# Side-chain preferences of a minibinder against DinB

The target was damage-inducible protein DinB, possibly a single domain of it.

Target sequence: MGQVEAFMQEWLRHRRVLEELLQPIKTEHMDFKPWDNAMTLSELTLHVAYWSKAFVTLVKTGVNDFAKLVAEEPRASVYQTMDEIRQTVSQWTEETKQAFSTLRPEDLEVVNVSQHPNFRGPRKLFLQMMRDHEIHHKGQLFIYARMVGVKEVPFFIRL

Starting 63-residue minibinder: MSERYERAIELAARLLLPLFNGDMTDELQDRARRYIAKAAGISREDADAIFDEYKERFSRLFQ

Folding the sequences together gives this model.
Amino acid sequence: MGQVEAFMQEWLRHRRVLEELLQPIKTEHMDFKPWDNAMTLSELTLHVAYWSKAFVTLVKTGVNDFAKLVAEEPRASVYQTMDEIRQTVSQWTEETKQAFSTLRPEDLEVVNVSQHPNFRGPRKLFLQMMRDHEIHHKGQLFIYARMVGVKEVPFFIRL
Amino acid sequence: MSERYERAIELAARLLLPLFNGDMTDELQDRARRYIAKAAGISREDADAIFDEYKERFSRLFQ
Repeated sequence: MGQVEAFMQEWLRHRRVLEELLQPIKTEHMDFKPWDNAMTLSELTLHVAYWSKAFVTLVKTGVNDFAKLVAEEPRASVYQTMDEIRQTVSQWTEETKQAFSTLRPEDLEVVNVSQHPNFRGPRKLFLQMMRDHEIHHKGQLFIYARMVGVKEVPFFIRL
Repeated sequence: MSERYERAIELAARLLLPLFNGDMTDELQDRARRYIAKAAGISREDADAIFDEYKERFSRLFQ
């Protein structure tokens, strides 16, 4: 199994948990937030799903596309129901897998030139950010789910 | 949507990138807002609205 495929499989073990976590969440929970300035549940869900795809995209396109990807992130207000959110997450999961399938090992070694230290170095740093960011926000979503009354949450990673 | 608005969005997103690496002072933010208005050819009010929206988008990466 090549490096890119192995990374994608490790990420999928987290994404599958995220998708399972969303199943019991109801439309009435979409606007829940734990404090006044927090992301809502729908915003956080869309944010993590969008940015996982966006980080994989950046492996191909480089740091100079970062601003465009920030601009293109959809607002949660576009979505009216949790079924629409779950469908969008599922669609973006498949698009993220597609993005992985376009990566070659040499793409990971292309060096970013950036004013910002966190973005300097080989583009594989975007895959590292992608996985860390997925796990980070998935952890937050476990808390959101419990706060809106979900009684049974999945294990933290799919075996 | 006008080309000026699209250009303002691109400028805002690029000028906010330093938030990842350090302090963005009130002075630097004010200068960025003025620059967006001037360079994109839009009002200061419109530049402020775009800057504030994209500042929020960037901040989500830290939450």

The site included a largely nonpolar helical surface of DinB (Trp51, Phe66, Ala67, Val70, Ala71), a loop bearing His116 and Phe119, and the charged residues Glu73 and Arg75. The starting binder met it with its first and third helices and adjoining loops.

All structures and effects on binding here came from computational prediction, so they are presumably reasonable guesses and were never measured. Each variant was compared with the incumbent, the best design up to that point. Substitutions always refer to the binder.

## 1. Glu53→Trp + Tyr54→Trp

This pair was predicted to be harmful. Glu53 had formed a salt bridge with target Arg75, and Tyr54 had rested on target Val70 and Ala71. The variant could not be placed reliably, leaving lost charge pairing and excess bulk as possible causes.

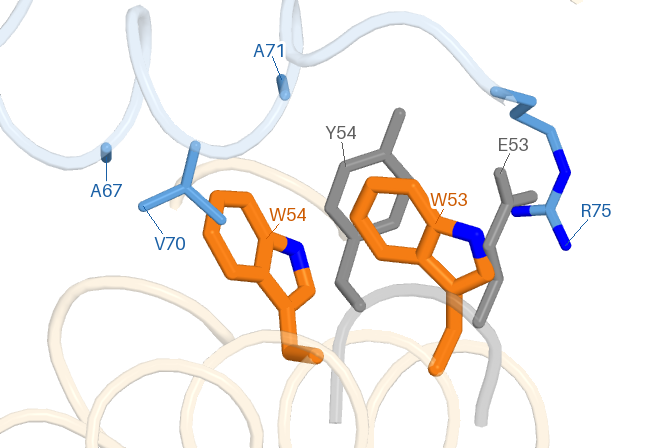
Glu53→Trp + Tyr54→Trp near target Val70, Ala71 and Arg75, with old side chains gray, new ones orange and target residues blue. In every panel, a dashed line is a polar contact in that particular model; the text follows the consensus of the predictions, so the two can differ.

## 2. Ile9→Arg + Glu10→His + Tyr54→Met

Together these were expected to help, and the variant became the incumbent. Glu10 had only grazed target Ala67, whereas His10 lay against target Lys68 and Ala71 and hydrogen-bonded to Glu72. Met54 kept contact with target Ala71 but not Val70, and Arg9 exchanged contact with Ala71 for a place near the like-charged target Arg75. His10 seemed the likeliest contributor, although this variant did not isolate it.

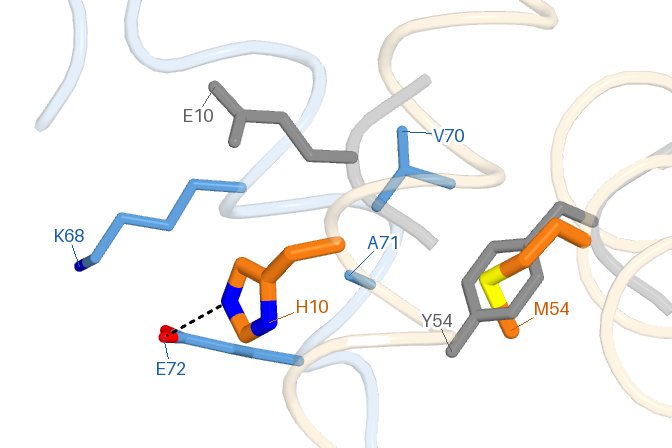
Glu10→His + Tyr54→Met beside target Lys68, Val70, Ala71 and Glu72.

## 3. Ala13→Asp + Phe20→Met + Met54→Gln

The combination was expected to hurt badly. The original residues had touched target Ala67, His116 and Ala71, respectively, and no dependable binding arrangement emerged without them. Burying a charged aspartate against nonpolar surface may have been costly, but the blame could not be divided.

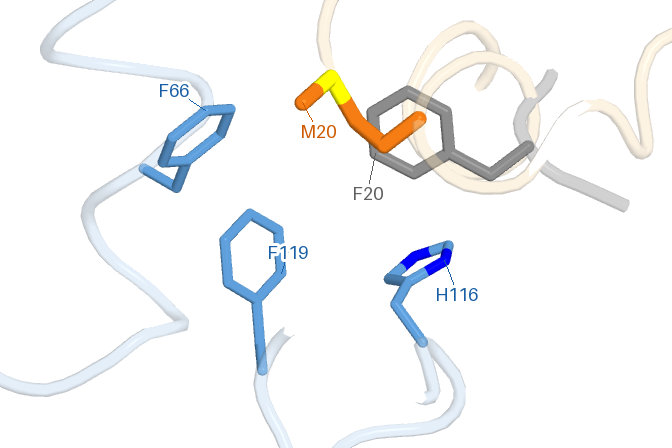
Phe20→Met with target Phe66, His116 and Phe119.

## 4. Leu17→Trp

Tryptophan was predicted to be helpful and was carried forward. It preserved leucine's contacts with target Phe66 and His116 while also reaching Val63 and Phe119. The broad indole ring probably filled the space between the target's helix and loop more completely.

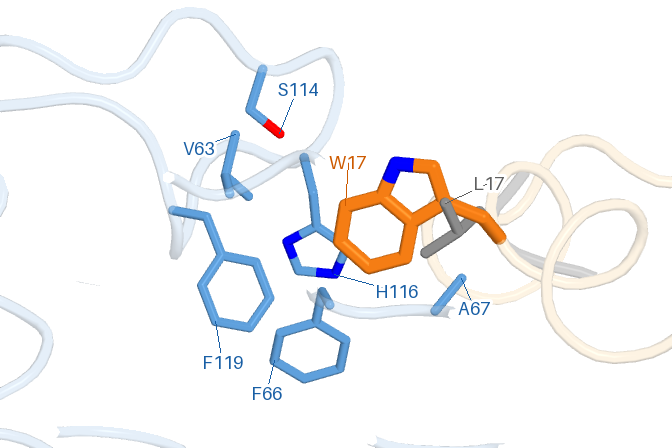
Leu17→Trp among target Val63, Phe66, His116 and Phe119.

## 5. Arg57→His

This substitution was expected to hurt. Arg57 had hydrogen-bonded to the target backbone at Val70, Ala71 and Glu73, while the shorter histidine merely leaned on Val70. Binder Phe58 also lost target Phe66. Those losses apparently outweighed gains elsewhere and the removal of a positive charge near target Arg75.

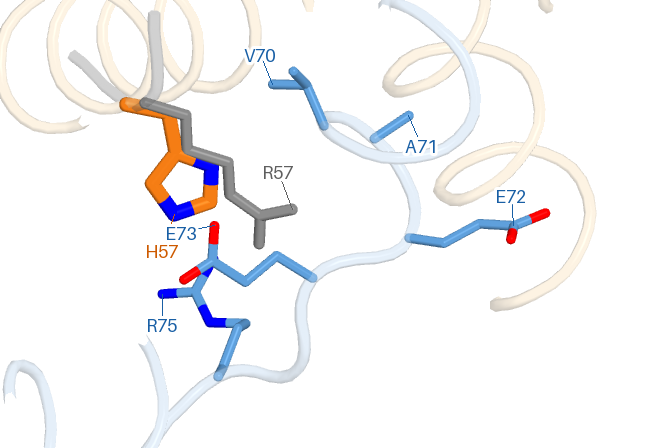
Arg57→His beside target Val70, Ala71, Glu73 and Arg75.

## 6. Phe20→Leu

Leucine was predicted to be harmless but no improvement, so Phe20 stayed. The phenyl ring had lain against target His116 and Phe119, whereas leucine only brushed His116, and binder Trp17 lost target Val63. These particular contacts seemed to contribute little.

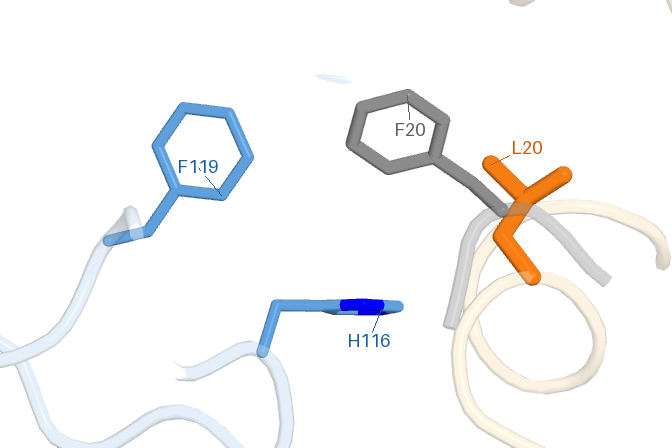
Phe20→Leu next to target His116 and Phe119.

## 7. Arg57→Gln

Glutamine here was predicted to be harmful. It retained the hydrogen bond to the backbone of target Val70 but lost those to Ala71 and Glu73. Its amide presumably could not span the backbone as arginine's longer, donor-rich side chain had, and new contacts from binder Arg9 and Trp17 did not compensate.

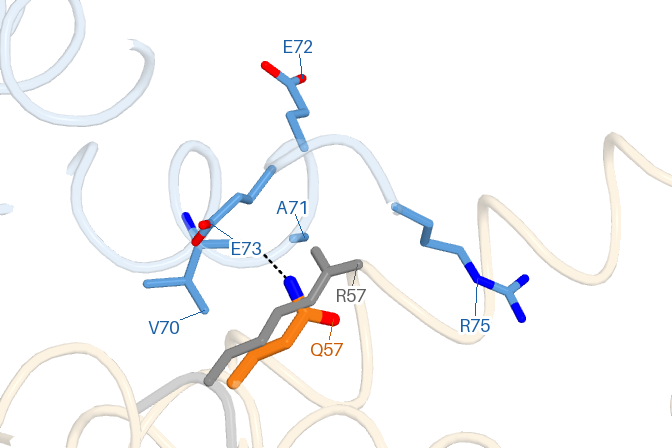
Arg57→Gln with target Val70, Ala71, Glu73 and Arg75.

## 8. Leu61→Phe

Expected to help, this substitution joined the incumbent. Leucine had touched target Trp51 and Phe66, and phenylalanine added His47 and Phe55. Binder Trp17 and Phe58 also gained contact with target Ala67. A larger, flat ring plausibly suited this aromatic pocket better than a branched aliphatic chain.

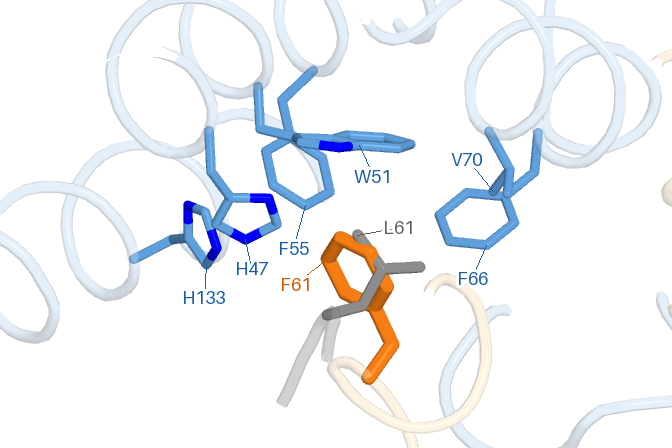
Leu61→Phe among target His47, Trp51, Phe55 and Phe66.

## 9. Arg57→His + Phe58→Tyr

The pair was predicted to be helpful, and both were kept. Of arginine's backbone hydrogen bonds, His57 retained that to target Val70, while still touching Glu73 and avoiding the repulsion from Arg75. Tyr58 held target Val70 but gave up Phe66 and Ala67. Binder Gln63 gained a hydrogen bond to the backbone of target Met39, although some packing elsewhere was lost.

Histidine alone had been expected to hurt in variant 5, so its effect may have depended on Tyr58 or the newly present Phe61. The contacts did not clearly explain the gain.

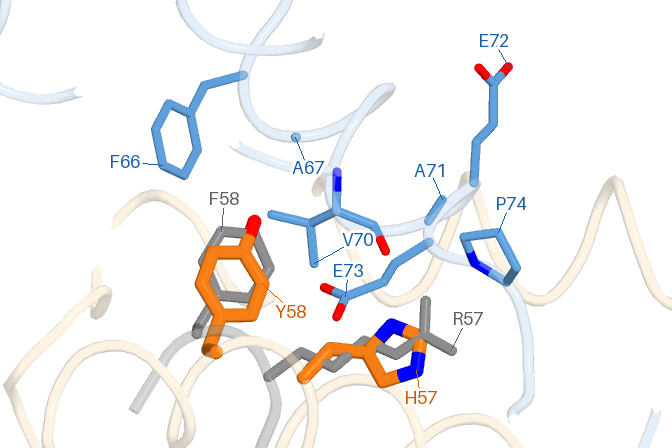
Arg57→His + Phe58→Tyr near target Phe66, Ala67, Val70 and Glu73.

## 10. Ala13→Val + Trp17→Phe + Arg60→Gln

These substitutions were predicted to be very harmful, and no trustworthy complex resulted. In the incumbent, Ala13 sat against target Ala67 and Ala71, Trp17 bridged the target's helix and loop, and Arg60 formed a salt bridge with target Glu73. Crowding by valine, a smaller ring or the lost charge could each have contributed.

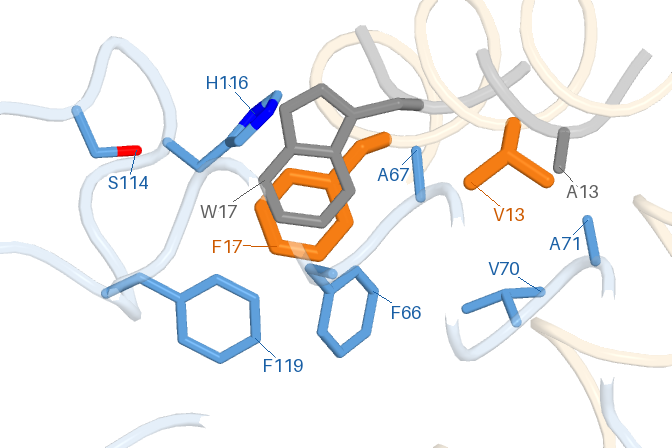
Ala13→Val + Trp17→Phe with target Phe66, Ala67, Ala71, His116 and Phe119.

## 11. Glu56→Pro

Proline was expected to hurt severely. It removed a like-charge pairing with target Glu43 but made no lasting contact itself. Despite some new packing elsewhere, binder His10 lost target Glu72, and the backbone of binder Trp17 lost its hydrogen bond to target His116. Lacking a backbone amide hydrogen, proline probably disturbed the third helix.

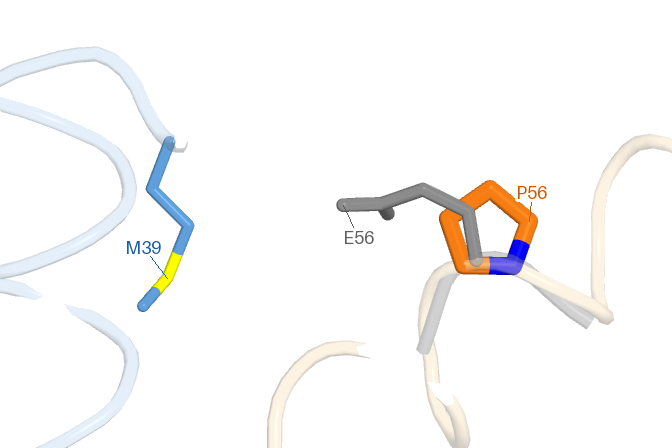
Glu56→Pro near target Met39.

## 12. Phe61→Ser

This change was predicted to be strongly harmful. Phe61 had nestled among target His47, Trp51 and Phe66, while serine scarcely reached His47. Binder His10 and Met54 also lost contacts. A small polar group presumably left the aromatic pocket unfilled, consistent with the earlier preference for phenylalanine over leucine.

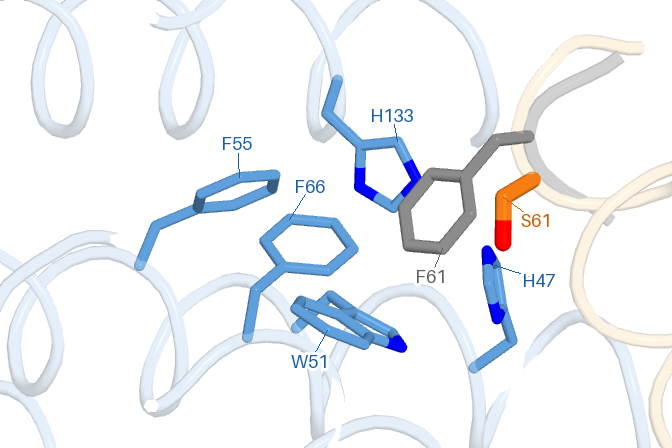
Phe61→Ser among target His47, Trp51, Phe55 and Phe66.

## 13. Glu56→Arg

Reversing the charge was expected neither to help nor to hurt, and the incumbent stood. Arginine replaced the repulsion from target Glu43 with a salt bridge. Solvent-exposed ion pairs often yield little net energy, which may explain the indifference.

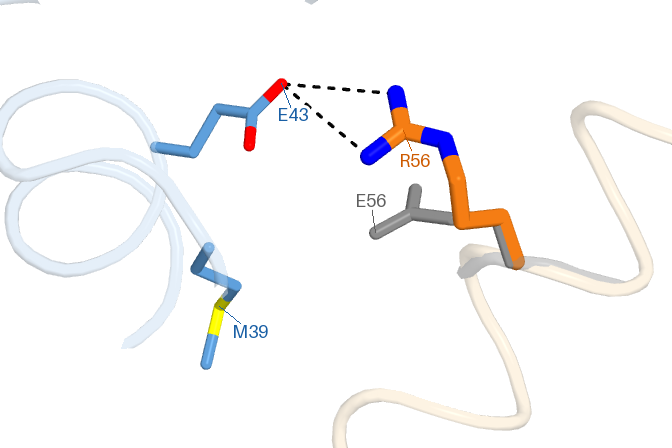
Glu56→Arg beside target Met39 and Glu43.

## 14. Arg9→Asn + Arg60→Tyr

This variant's substitutions were predicted to be harmful. Asn9 escaped the repulsion from target Arg75 but hardly touched Ala71. Tyr60 stayed against target Met39 and His47, trading the salt bridge with Glu73 for packing and a hydrogen bond with Glu43. That trade may have been poor, though binder His10 and Met54 lost contacts too.

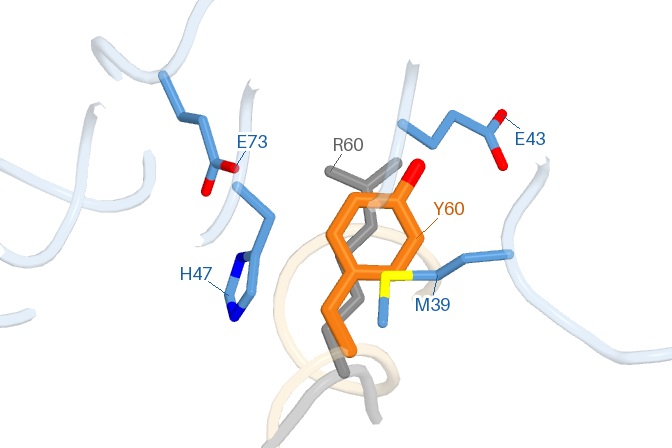
Arg60→Tyr with target Met39, Glu43, His47 and Glu73.

## 15. Trp17→Gln + Arg60→Met

The two together were expected to hurt. Gln17 only skimmed target Phe66 and Ala67, surrendering tryptophan's broad coverage. Met60 maintained contact with target Met39 and His47 but could not pair with Glu73. Either loss could have accounted for the result.

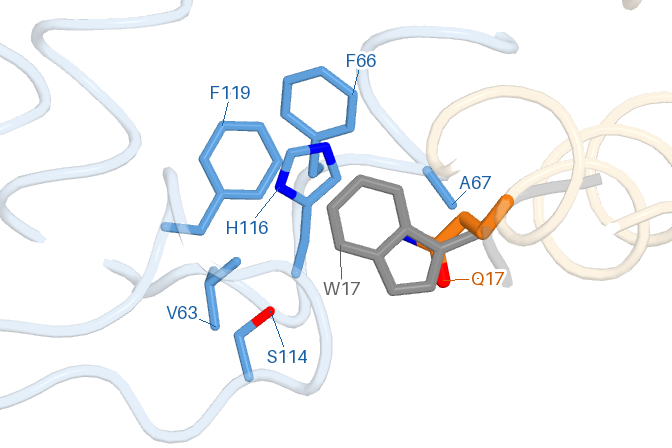
Trp17→Gln among target Val63, Phe66, Ala67, His116 and Phe119.

## 16. Glu53→Gln + Glu56→Ala + Gln63→Leu

This set was predicted to be highly harmful. Gln53 still touched target Arg75 but formed no salt bridge, and Ala56 had no consistent partner. Leu63 remained against target Met39 without hydrogen-bonding to its backbone. The lost polar interactions were plausible causes, though none was tested separately.

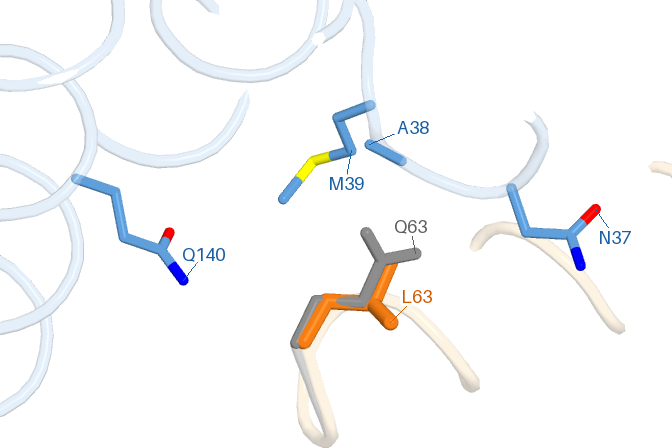
Gln63→Leu near target Asn37, Ala38, Met39 and Gln140.

## 17. His10→Glu

Restoring the original glutamate was expected to hurt, so His10 stayed. Glutamate kept contact with target Lys68 but lost Ala71 and the hydrogen bond to Glu72, whose negative charge probably disfavored another acid nearby. This isolated change supported a role for His10 in variant 2.

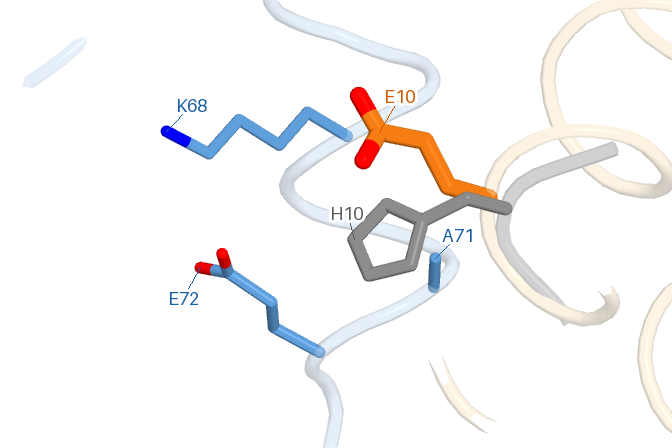
His10→Glu beside target Lys68, Ala71 and Glu72.

## The final design and what DinB wants

The best design was variant 9, predicted to bind far better than the start and with a confidently modelled interface. It carried Ile9→Arg + Glu10→His + Leu17→Trp + Tyr54→Met + Arg57→His + Phe58→Tyr + Leu61→Phe.

Final sequence: MSERYERARHLAARLLWPLFNGDMTDELQDRARRYIAKAAGISREDADAIFDEMKEHYSRFFQ

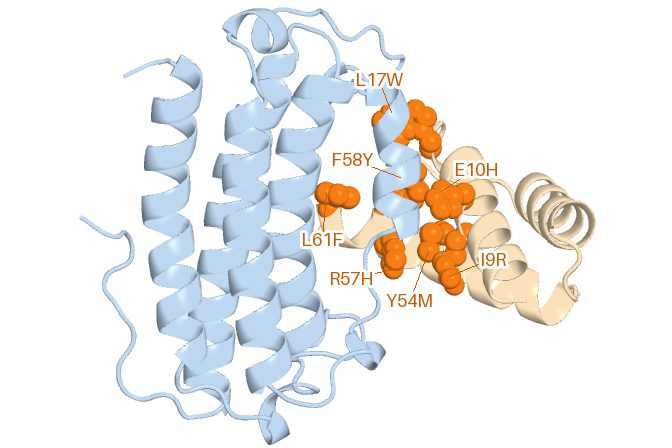
The final complex, with DinB pale blue, the binder pale orange and side chains that differ from the start as orange spheres.

The predictions most clearly favored large aromatics at binder positions 17 and 61: tryptophan spanning target Val63, Phe66, His116 and Phe119, and phenylalanine against target His47, Trp51 and Phe66. At binder position 10, they preferred histidine, which hydrogen-bonded to target Glu72. At position 57, arginine's bonds to the target backbone appeared valuable, and histidine was favored only in a design that also held Tyr58 and Phe61.

Less directly, combined substitutions suggested keeping binder Ala13 small, Glu53 and Arg60 charged to meet target Arg75 and Glu73, and binder Gln63 able to donate a hydrogen bond. Leucine at binder position 20 and arginine at 56 were tolerated without benefit. The predictions argued against proline within the third helix, a small polar residue at 61, glutamate at 10 and paired tryptophans at 53 and 54.